User: I have a target and a starting minibinder of 78 residues. The target is a YdhG-like domain-containing protein from Bacillota.
Target sequence: MMKTEFKSVDQYIENCPPEQQAVLREVRKIIHDTIPEAQEKISYDMPTFELFGGNVIHFAANKAHLGIYPGAAAIVAFAEKLSVYKTTKGAIQIPYTEPLPKQLIEEITEFCAHEREEKYKNKKR
Starting binder: EDLEEFLEENPEEIEDMIEEFVEEFKDFEDWEGTKYAFRRAERFLRYYLEEVFEDLSEEEVEEYQKAIRKRIKKALAQ

A model of the two together, with the target as the first chain:
């Protein structure tokens, strides 16, 4: 991976090793198709989807796994479905040797988008 | 809340951040790899402080980031 700061998700992916680019494009498509009105950006040096002026979900290429970073609430909410993966309180690790769990990623993305929308509505009160 | 109480209440999260960082960079053998490792550690730390520990103020985020950064730098120097 090139050692530089990225301005866009396209730039991030293009600067990853070729063997990682396919899985990065796949997860990007799954999330985009789930929340097509979200904006893409780079946050914390990671591809990020944004709604209502706030972050929804991040992803990044790591040495041996794709990382998905949905925040703590999603990891708690999906703990049983995530039991087959290594997780932290803030990260889901999907080995490159395994297919992406498309439906699970869709469900997590929907959860994160809903949480972001609720936080936005509560702030406007 | 003070830093000491935060660290005592979140020891597993801090270890998870350090473990993820160490696993990512254990194969780098040069100083350019070390510089990249520091940037990645800063990004993971900031993500955790802002989006995993959601109740922290901006002042607490800055304070805790400084304290935890020392642990990360120590881990890199080995």
């Amino acid at each position: 991976m090139m050692k530089t700061e990225f301005k866009s998700v396209d730039q991030y992916i293009e600067n990853c090793p070729p063997e990682q680019q396919a899985v990065l494009r796949e997860v990007r498509k799954i999330i985009h198709d789930t929340i097509p009105e979200a904006q893409e950006k780079i946050s914390y040096d990671m591809p990020t989807f944004e709604l209502f002026g706030g972050n929804v979900i991040h992803f990044a290429a790591n040495k041996a796994h794709l990382g998905i970073y949905p925040g703590a609430a999603a990891i708690v909410a999906f703990a049983e479905k995530l039991s087959v993966y290594k997780t932290t309180k803030g990260a889901i690790q999907i080995p490159y040797t395994e297919p992406l769990p498309k439906q699970l990623i869709e469900e997590i993305t929907e959860f994160c988008a809903h949480e972001r929308e609720e936080k936005y509505k509560n702030k406007k009160r | 809340e003070d830093l000491e109480e935060f660290l005592e209440e979140n020891p597993e999260e801090i270890e998870d951040m350090i473990e993820e960082f160490v696993e990512e960079f254990k194969d780098f053998e040069d100083w350019e790899g070390t510089k990249y490792a520091f940037r990645r550690a800063e990004r993971f730390l900031r993500y955790y402080l802002e989006e995993v520990f959601e109740d922290l103020s901006e002042e607490e985020v800055e304070e805790y980031q400084k304290a935890i950064r020392k642990r990360i730098k120590k881990a890199l120097a080995q």
How does the starting design sit?

Advisor: It lies on the target with its helices 2 and 3 and the loop after helix 3. On helix 2, binder E13, E23 and D27 pair with the target lysines K89, K86 and K63. On helix 3, binder R39 pairs with target D45, while Y47 nestles among target Y44, M46, H58, Y69 and G90 and hydrogen-bonds to the backbone of G71 and G90. Beside it, E51 hydrogen-bonds to target Y44, N55 and H58. Bear in mind that "better" and "worse" here reflect a model's estimate of the interface, not a measured affinity, and the structures are computed too.

User: Trial 1 is E19L+Y47F. E19, on helix 2, only grazes target K86, and Y47 is the helix 3 tyrosine you just described. Would one anticipate weaker binding than the working design gives?

Advisor: No, comparable binding is predicted, so the starting design stays. F47 still covers target Y44, M46, H58 and Y69 but loses the backbone hydrogen bonds, and L19 has no steady contact. Perhaps the aromatic ring matters more here than the hydroxyl, though E19L came along with it.

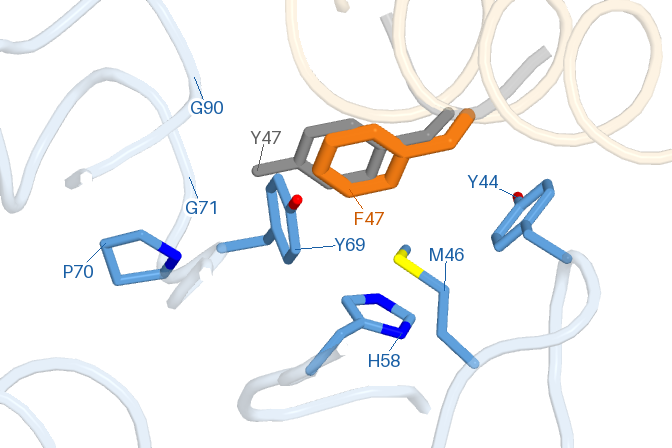
Close-up of Y47F near target Y44, M46, H58, Y69, P70, G71 and G90, with the old side chain gray, the new one orange and the target blue. Only one of the repeated predictions is pictured each time, with dashes for its possible hydrogen bonds; the text counts only contacts that most of the models share.

User: Trial 2 is K35A, on helix 3, where K35 has no steady contact with the target. Is predicted binding diminished?

Advisor: No, it is enhanced, and K35A is carried forward. A35 touches nothing on the target either, and E13 even loses its salt bridge with target K89, so the contacts don't explain the gain.

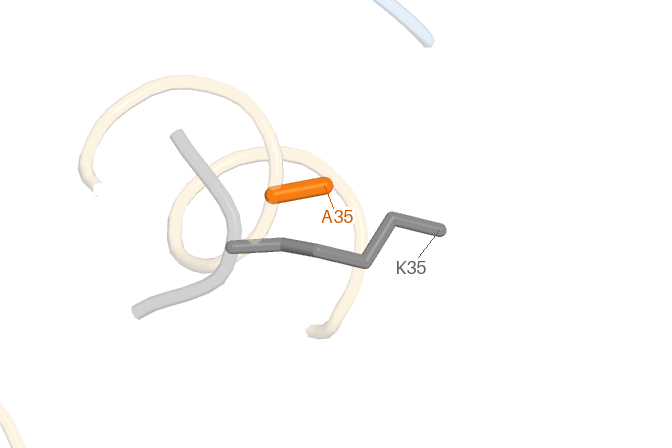
Close-up of K35A, where no target residue is close enough to be drawn.

User: Trial 3 is W31Y+F53K. W31, at the end of helix 2, has no steady contact, while F53, in the loop after helix 3, lies against target K89. Does the pair weaken or strengthen predicted binding?

Advisor: It weakens it, so the working design is unchanged. K53 loses the contact with target K89, plausibly because two positive charges repel. Y48 also lets go of target T88 and G90, although E13 regains its salt bridge with K89. Y31 still touches nothing, but the trial doesn't separate the two mutations.

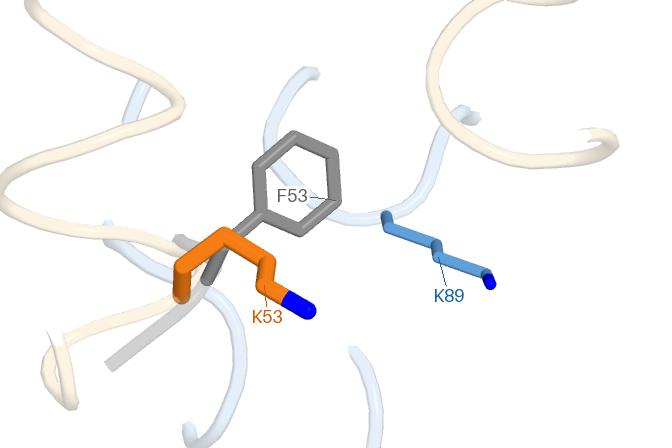
Close-up of F53K beside target K89.

User: Trial 4 is Y47V alone, replacing the tyrosine packed among target Y44, M46, H58, Y69 and G90. Is the variant predicted to bind less well than the working design?

Advisor: Yes, far less well, and it is dropped. The model finds no placement it trusts, so new contacts can't be read. Valine is smaller and has no aromatic ring, which probably leaves this pocket poorly filled.

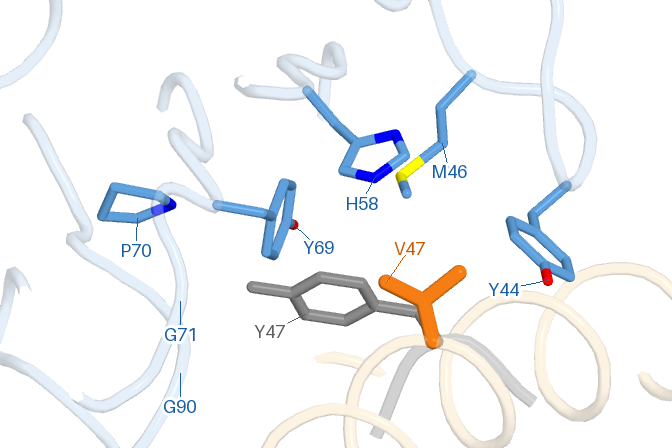
Close-up of Y47V with target Y44, M46, H58, Y69, P70, G71 and G90.

User: Trial 5 is E23D+R39Q+Y47W. In the working design E23 grazes target K63, R39 pairs with target D45 and hydrogen-bonds to the backbone of T4, and Y47 sits as before. Is the interaction likely to be reinforced?

Advisor: No, the prediction is that it is badly undermined, and the working design stands. Again no reliable pose emerges. R39Q gives up the positive charge facing D45, and tryptophan is bulkier than tyrosine; either could hurt, but three mutations at once leave the cause open.

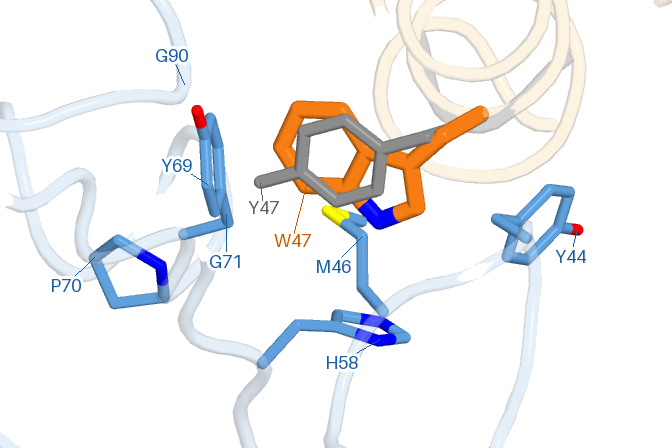
Close-up of Y47W with target Y44, M46, H58, Y69, P70, G71 and G90.

User: Trial 6 is E13Q+Y47R. E13 rests on target K89, and Y47 is still in its aromatic pocket. Would one anticipate weaker binding?

Advisor: Yes, far weaker binding is predicted, and neither mutation is kept. The binder can't be placed with confidence. Arginine puts a charge where an aromatic ring sat, and glutamine removes a negative charge near a lysine; the trial can't apportion the damage.

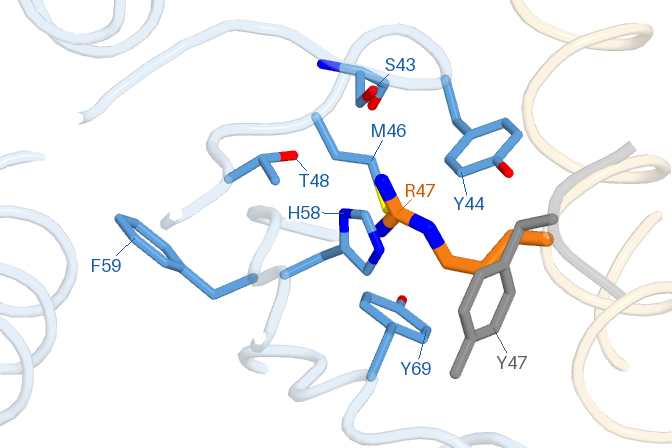
Close-up of Y47R, laid onto the earlier design's pose, with target S43, Y44, M46, T48, H58, F59 and Y69.

User: Trial 7 is E13Y+E32I+V52F. E13 touches target K89, E32 at the end of helix 2 touches target M2, and V52 on helix 3 covers target K89 and G90. Is predicted binding diminished?

Advisor: Yes, it is diminished, so the working design remains. Y13 stays on K89, F52 reaches target A72 and K89, and I32 just brushes M1. But the whole binder shifts, and D27 loses its salt bridge with target K63 while E51 loses its hydrogen bond to Y44. Added bulk may force that shift, though no single mutation can be blamed.

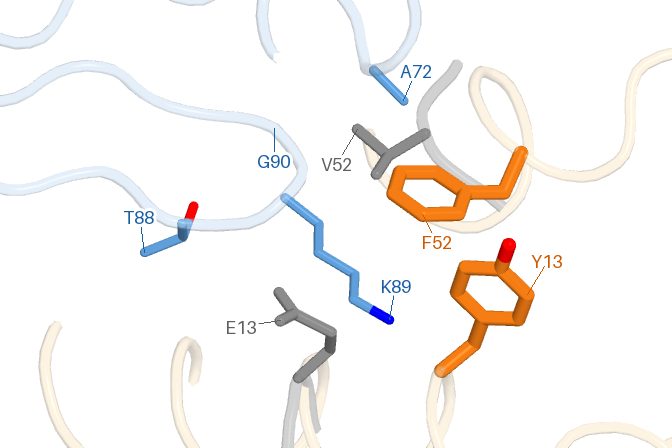
Close-up of V52F and E13Y with target A72, T88, K89 and G90.

User: Trial 8 is E13D+R40I+R43M. E13 still touches target K89. On helix 3, R40 hydrogen-bonds to target N62, and R43 forms salt bridges with target E5 and D45. Does this weaken or strengthen predicted binding?

Advisor: It weakens it greatly, and nothing is carried forward. No dependable pose results. Isoleucine and methionine can't replace the arginines' hydrogen bond or salt bridges, a likely handicap, but the three effects aren't separated.

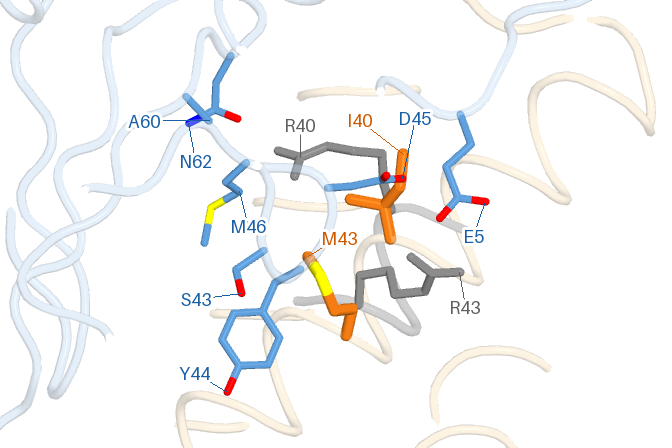
Close-up of R43M and R40I, laid onto the earlier design's pose, with target E5, S43, Y44, D45, M46, A60 and N62.

User: Trial 9 is R39Y alone. R39 pairs with target D45, lies on E5 and hydrogen-bonds to the backbone of T4. Is the variant predicted to bind less well?

Advisor: Yes, less well, so R39 stays. Y39 keeps only a packing contact with target T4. The likely reason is charge: tyrosine can't form the salt bridge with D45.

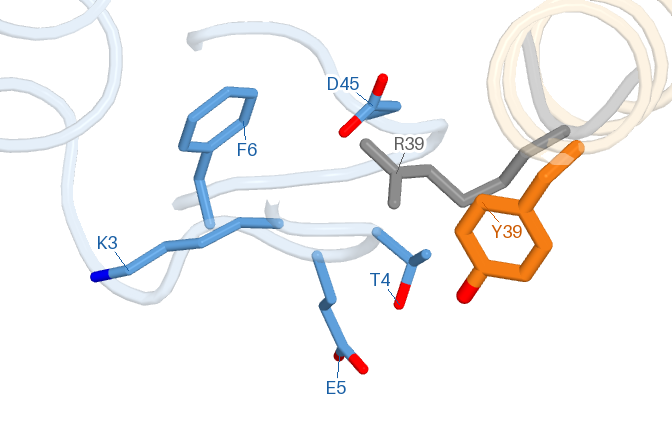
Close-up of R39Y with target K3, T4, E5, F6 and D45.

User: Trial 10 is E32Y+R43N. E32 touches target M2, and R43 pairs with target E5 and D45 while also covering Y44. Is the interaction likely to be reinforced?

Advisor: Yes, reinforcement is predicted, and both mutations join the working design. N43 still covers target Y44 and D45 without the salt bridges, and Y32 skims N15, C16 and P17. Nearby, F28 now meets target N62, and W31 meets P17 and K63. This extra aromatic contact may outweigh the lost charge pairs, but the credit can't be divided.

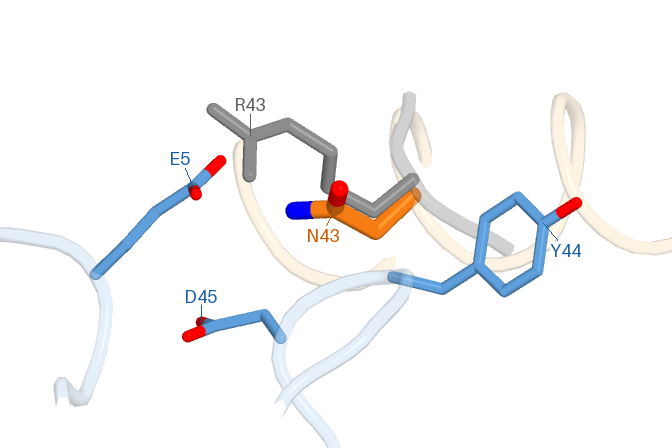
Close-up of R43N with target E5, Y44 and D45.

User: Trial 11 is Y47S+V52I. Y47 keeps its usual pocket and backbone hydrogen bonds, and V52 covers target K89 and G90. Would one anticipate weaker binding?

Advisor: Yes, far weaker binding is predicted, and the working design is kept. The model again can't settle the complex. Serine is tiny beside tyrosine and has no ring to fill the pocket, a probable cause given that Y47V failed alone, though V52I might contribute.

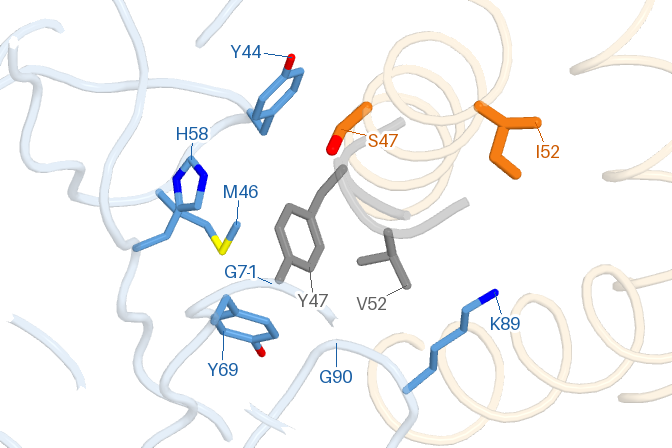
Close-up of Y47S and V52I with target Y44, M46, H58, Y69, G71, K89 and G90.

User: Trial 12 is E13D+W31E. E13 lies on target K89 without a salt bridge, and W31 touches target P17 and K63. Is predicted binding diminished?

Advisor: No, it is enhanced, and both mutations are carried forward. D13 both covers target K89 and forms a salt bridge with it, while E31 only skims P17. The restored charge pair is a plausible help, but W31E isn't tested separately.

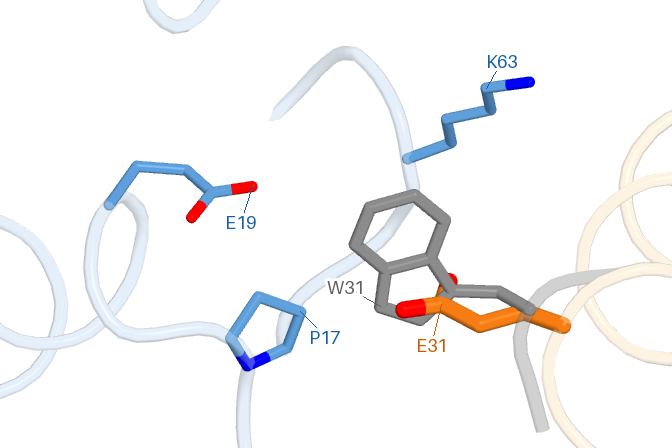
Close-up of W31E with target P17, E19 and K63.

User: Trial 13 is F53E alone, replacing the loop phenylalanine that rests on target K89. Does it weaken or strengthen predicted binding?

Advisor: It weakens it, so F53 stays. E53 does form a salt bridge with K89, but Y48 loses its contacts with target T88 and G90. The new charge pair apparently doesn't repay the loss of a broad aromatic surface.

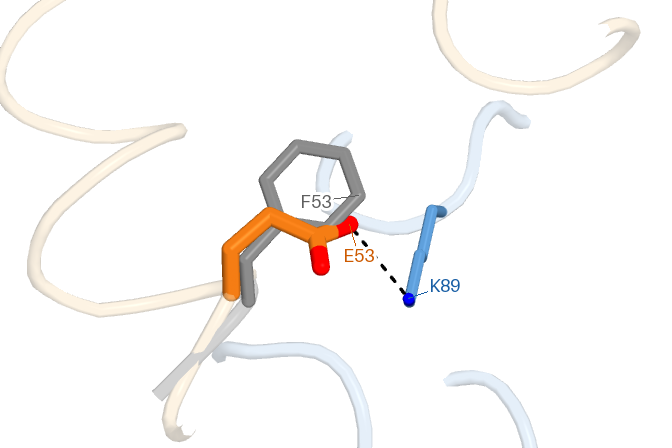
Close-up of F53E beside target K89.

User: Trial 14 is E20A+E24K, both on helix 2. E20 grazes target Y69, T88, A91 and Q93, and E24 grazes N62, H65 and Q93. Is the variant predicted to bind less well?

Advisor: Yes, much less well, and the working design is unchanged. A20 touches nothing steadily. K24 gains a hydrogen bond to target N62, but F28 and R40 both lose their contacts with that residue. Removing two negative charges from a face near target lysines may be unfavorable, though the pair isn't split.

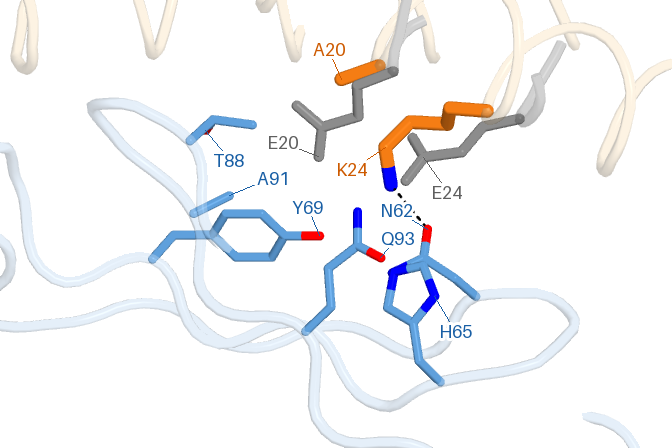
Close-up of E24K and E20A with target N62, H65, Y69, T88, A91 and Q93.

User: Trial 15 is E24Q+F28L+E51K. E24 grazes target N62, H65 and Q93, F28 packs against N62, and E51 hydrogen-bonds to Y44, N55 and H58. Is the interaction likely to be reinforced?

Advisor: No, a severe loss is predicted, and none of the three is kept. Q24 gains contact with target N62, L28 loses it, and K51 only leans on Y44. The hydrogen bonds lost at 51 may matter most, but that is a guess, since the mutations came together.

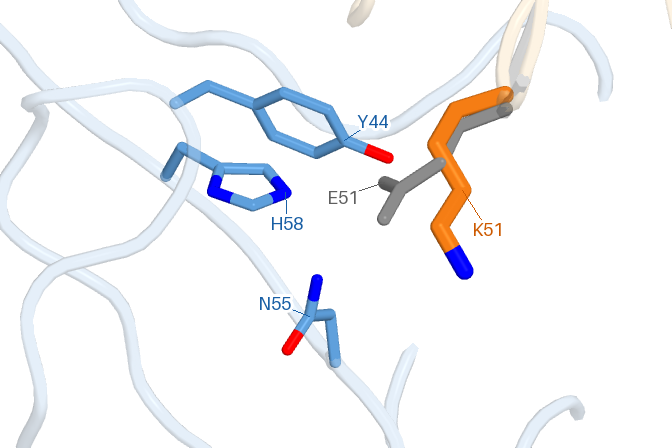
Close-up of E51K with target Y44, N55 and H58.

User: Trial 16 is Y36F, on helix 3, where Y36 packs against target M2. Would one anticipate weaker binding?

Advisor: No, comparable binding is predicted, and Y36 stays. F36 turns to target F6 instead. Here too the ring seems to count for more than the hydroxyl.

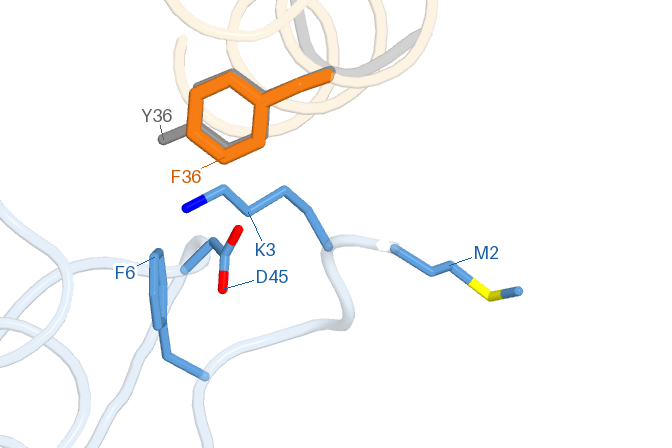
Close-up of Y36F with target M2, K3, F6 and D45.

User: Trial 17 is Y32N+N43S. Y32 packs on target M2, and N43 hydrogen-bonds to target E5 and covers Y44 and D45. Is predicted binding diminished?

Advisor: Yes, it is diminished, and both are dropped. N32 now packs on and hydrogen-bonds to target K3, but S43 reaches only Y44, and R39 loses contacts with M2 and T4. Two smaller side chains probably cover less of the target; which one costs more is unknown.

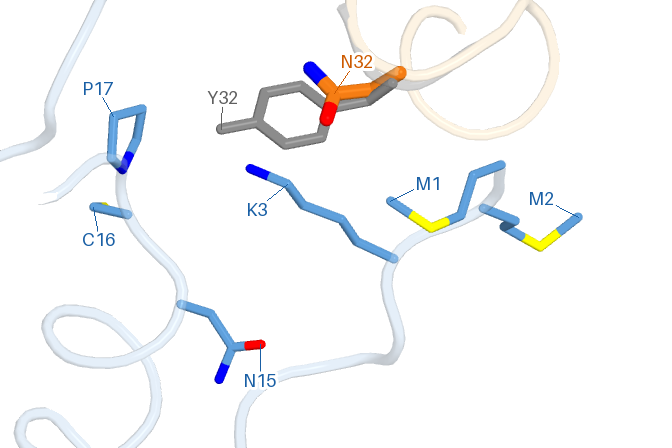
Close-up of Y32N with target M1, M2, K3, N15, C16 and P17.

User: Trial 18 is D30E+F44L+F53W. D30, on helix 2, has no steady contact, F44 on helix 3 packs on target M46 and Y69, and F53 rests on K89. Does the trio weaken or strengthen predicted binding?

Advisor: It strengthens it, and all three are carried forward. E30 forms a salt bridge with target K63, W53 stays on K89, and L44 keeps Y69 but loses M46. One drawback is E54, which now sits near the like-charged target E115. The new charge pair may help, but no mutation is isolated.

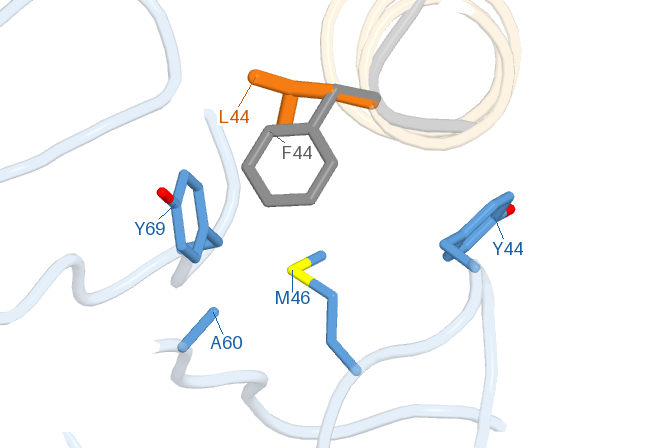
Close-up of F44L with target Y44, M46, A60 and Y69.

User: Trial 19 is F28M+Y32L, on helix 2. F28 packs on target N62 and Y32 on target M1. Is the variant predicted to bind less well?

Advisor: Yes, less well, so the working design stands. M28 hardly meets N62, and L32 meets nothing. E31 takes over the salt bridge with target K63 from E30, while Y36 lets go of M1. Losing two aromatic rings is the likely cost, though their shares are unknown.

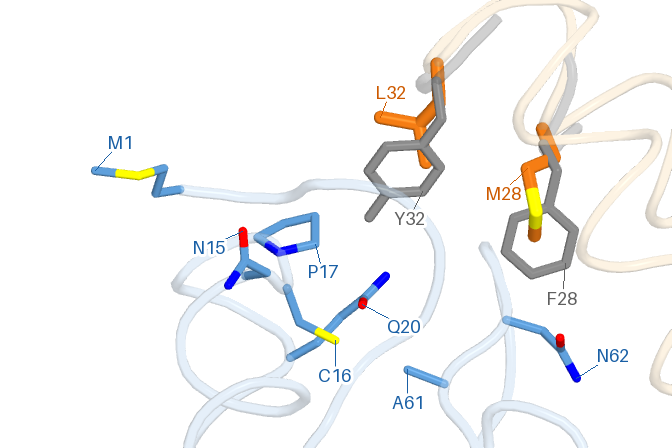
Close-up of Y32L and F28M with target M1, N15, C16, P17, Q20, A61 and N62.

User: So which design is best overall?

Advisor: The one from trial 18, carrying E13D, D30E, W31E, E32Y, K35A, R43N, F44L and F53W. It is predicted to be far better than the start, with a confidently modelled interface.
Final binder: EDLEEFLEENPEDIEDMIEEFVEEFKDFEEEYGTAYAFRRAENLLRYYLEEVWEDLSEEEVEEYQKAIRKRIKKALAQ

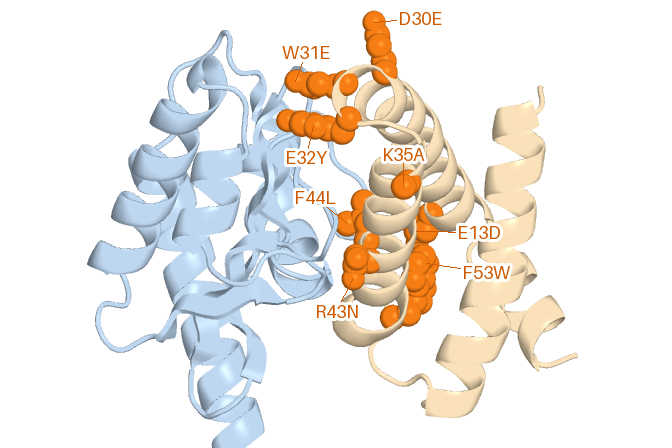
The whole final complex, target pale blue and binder pale orange, with the side chains that differ from the start as orange spheres.

User: What does this target want from a binder?

Advisor: The predictions favor an aromatic ring at 47 above all, set among target Y44, H58 and Y69. Phenylalanine roughly holds there alongside E19L, valine alone fails badly, and serine, arginine and tryptophan fail in combinations. They also favor arginine at 39 for target D45, and a broad aromatic at 53 over K89, not a charged side chain.

With less certainty, because mutations came together, they favor acids on helix 2 facing the target's lysines, notably aspartate at 13 and glutamate at 24 and 30. The same caution applies to glutamate at 51 for Y44, N55 and H58, and to aromatics at 28 and 32. Position 36 accepts tyrosine or phenylalanine, and 43 works as asparagine despite losing arginine's charge.

What to avoid is shrinking or charging position 47, placing lysine near target K89, and trading away helix 2's acids. A new salt bridge is no guarantee either: F53E gains one and is still predicted to be worse.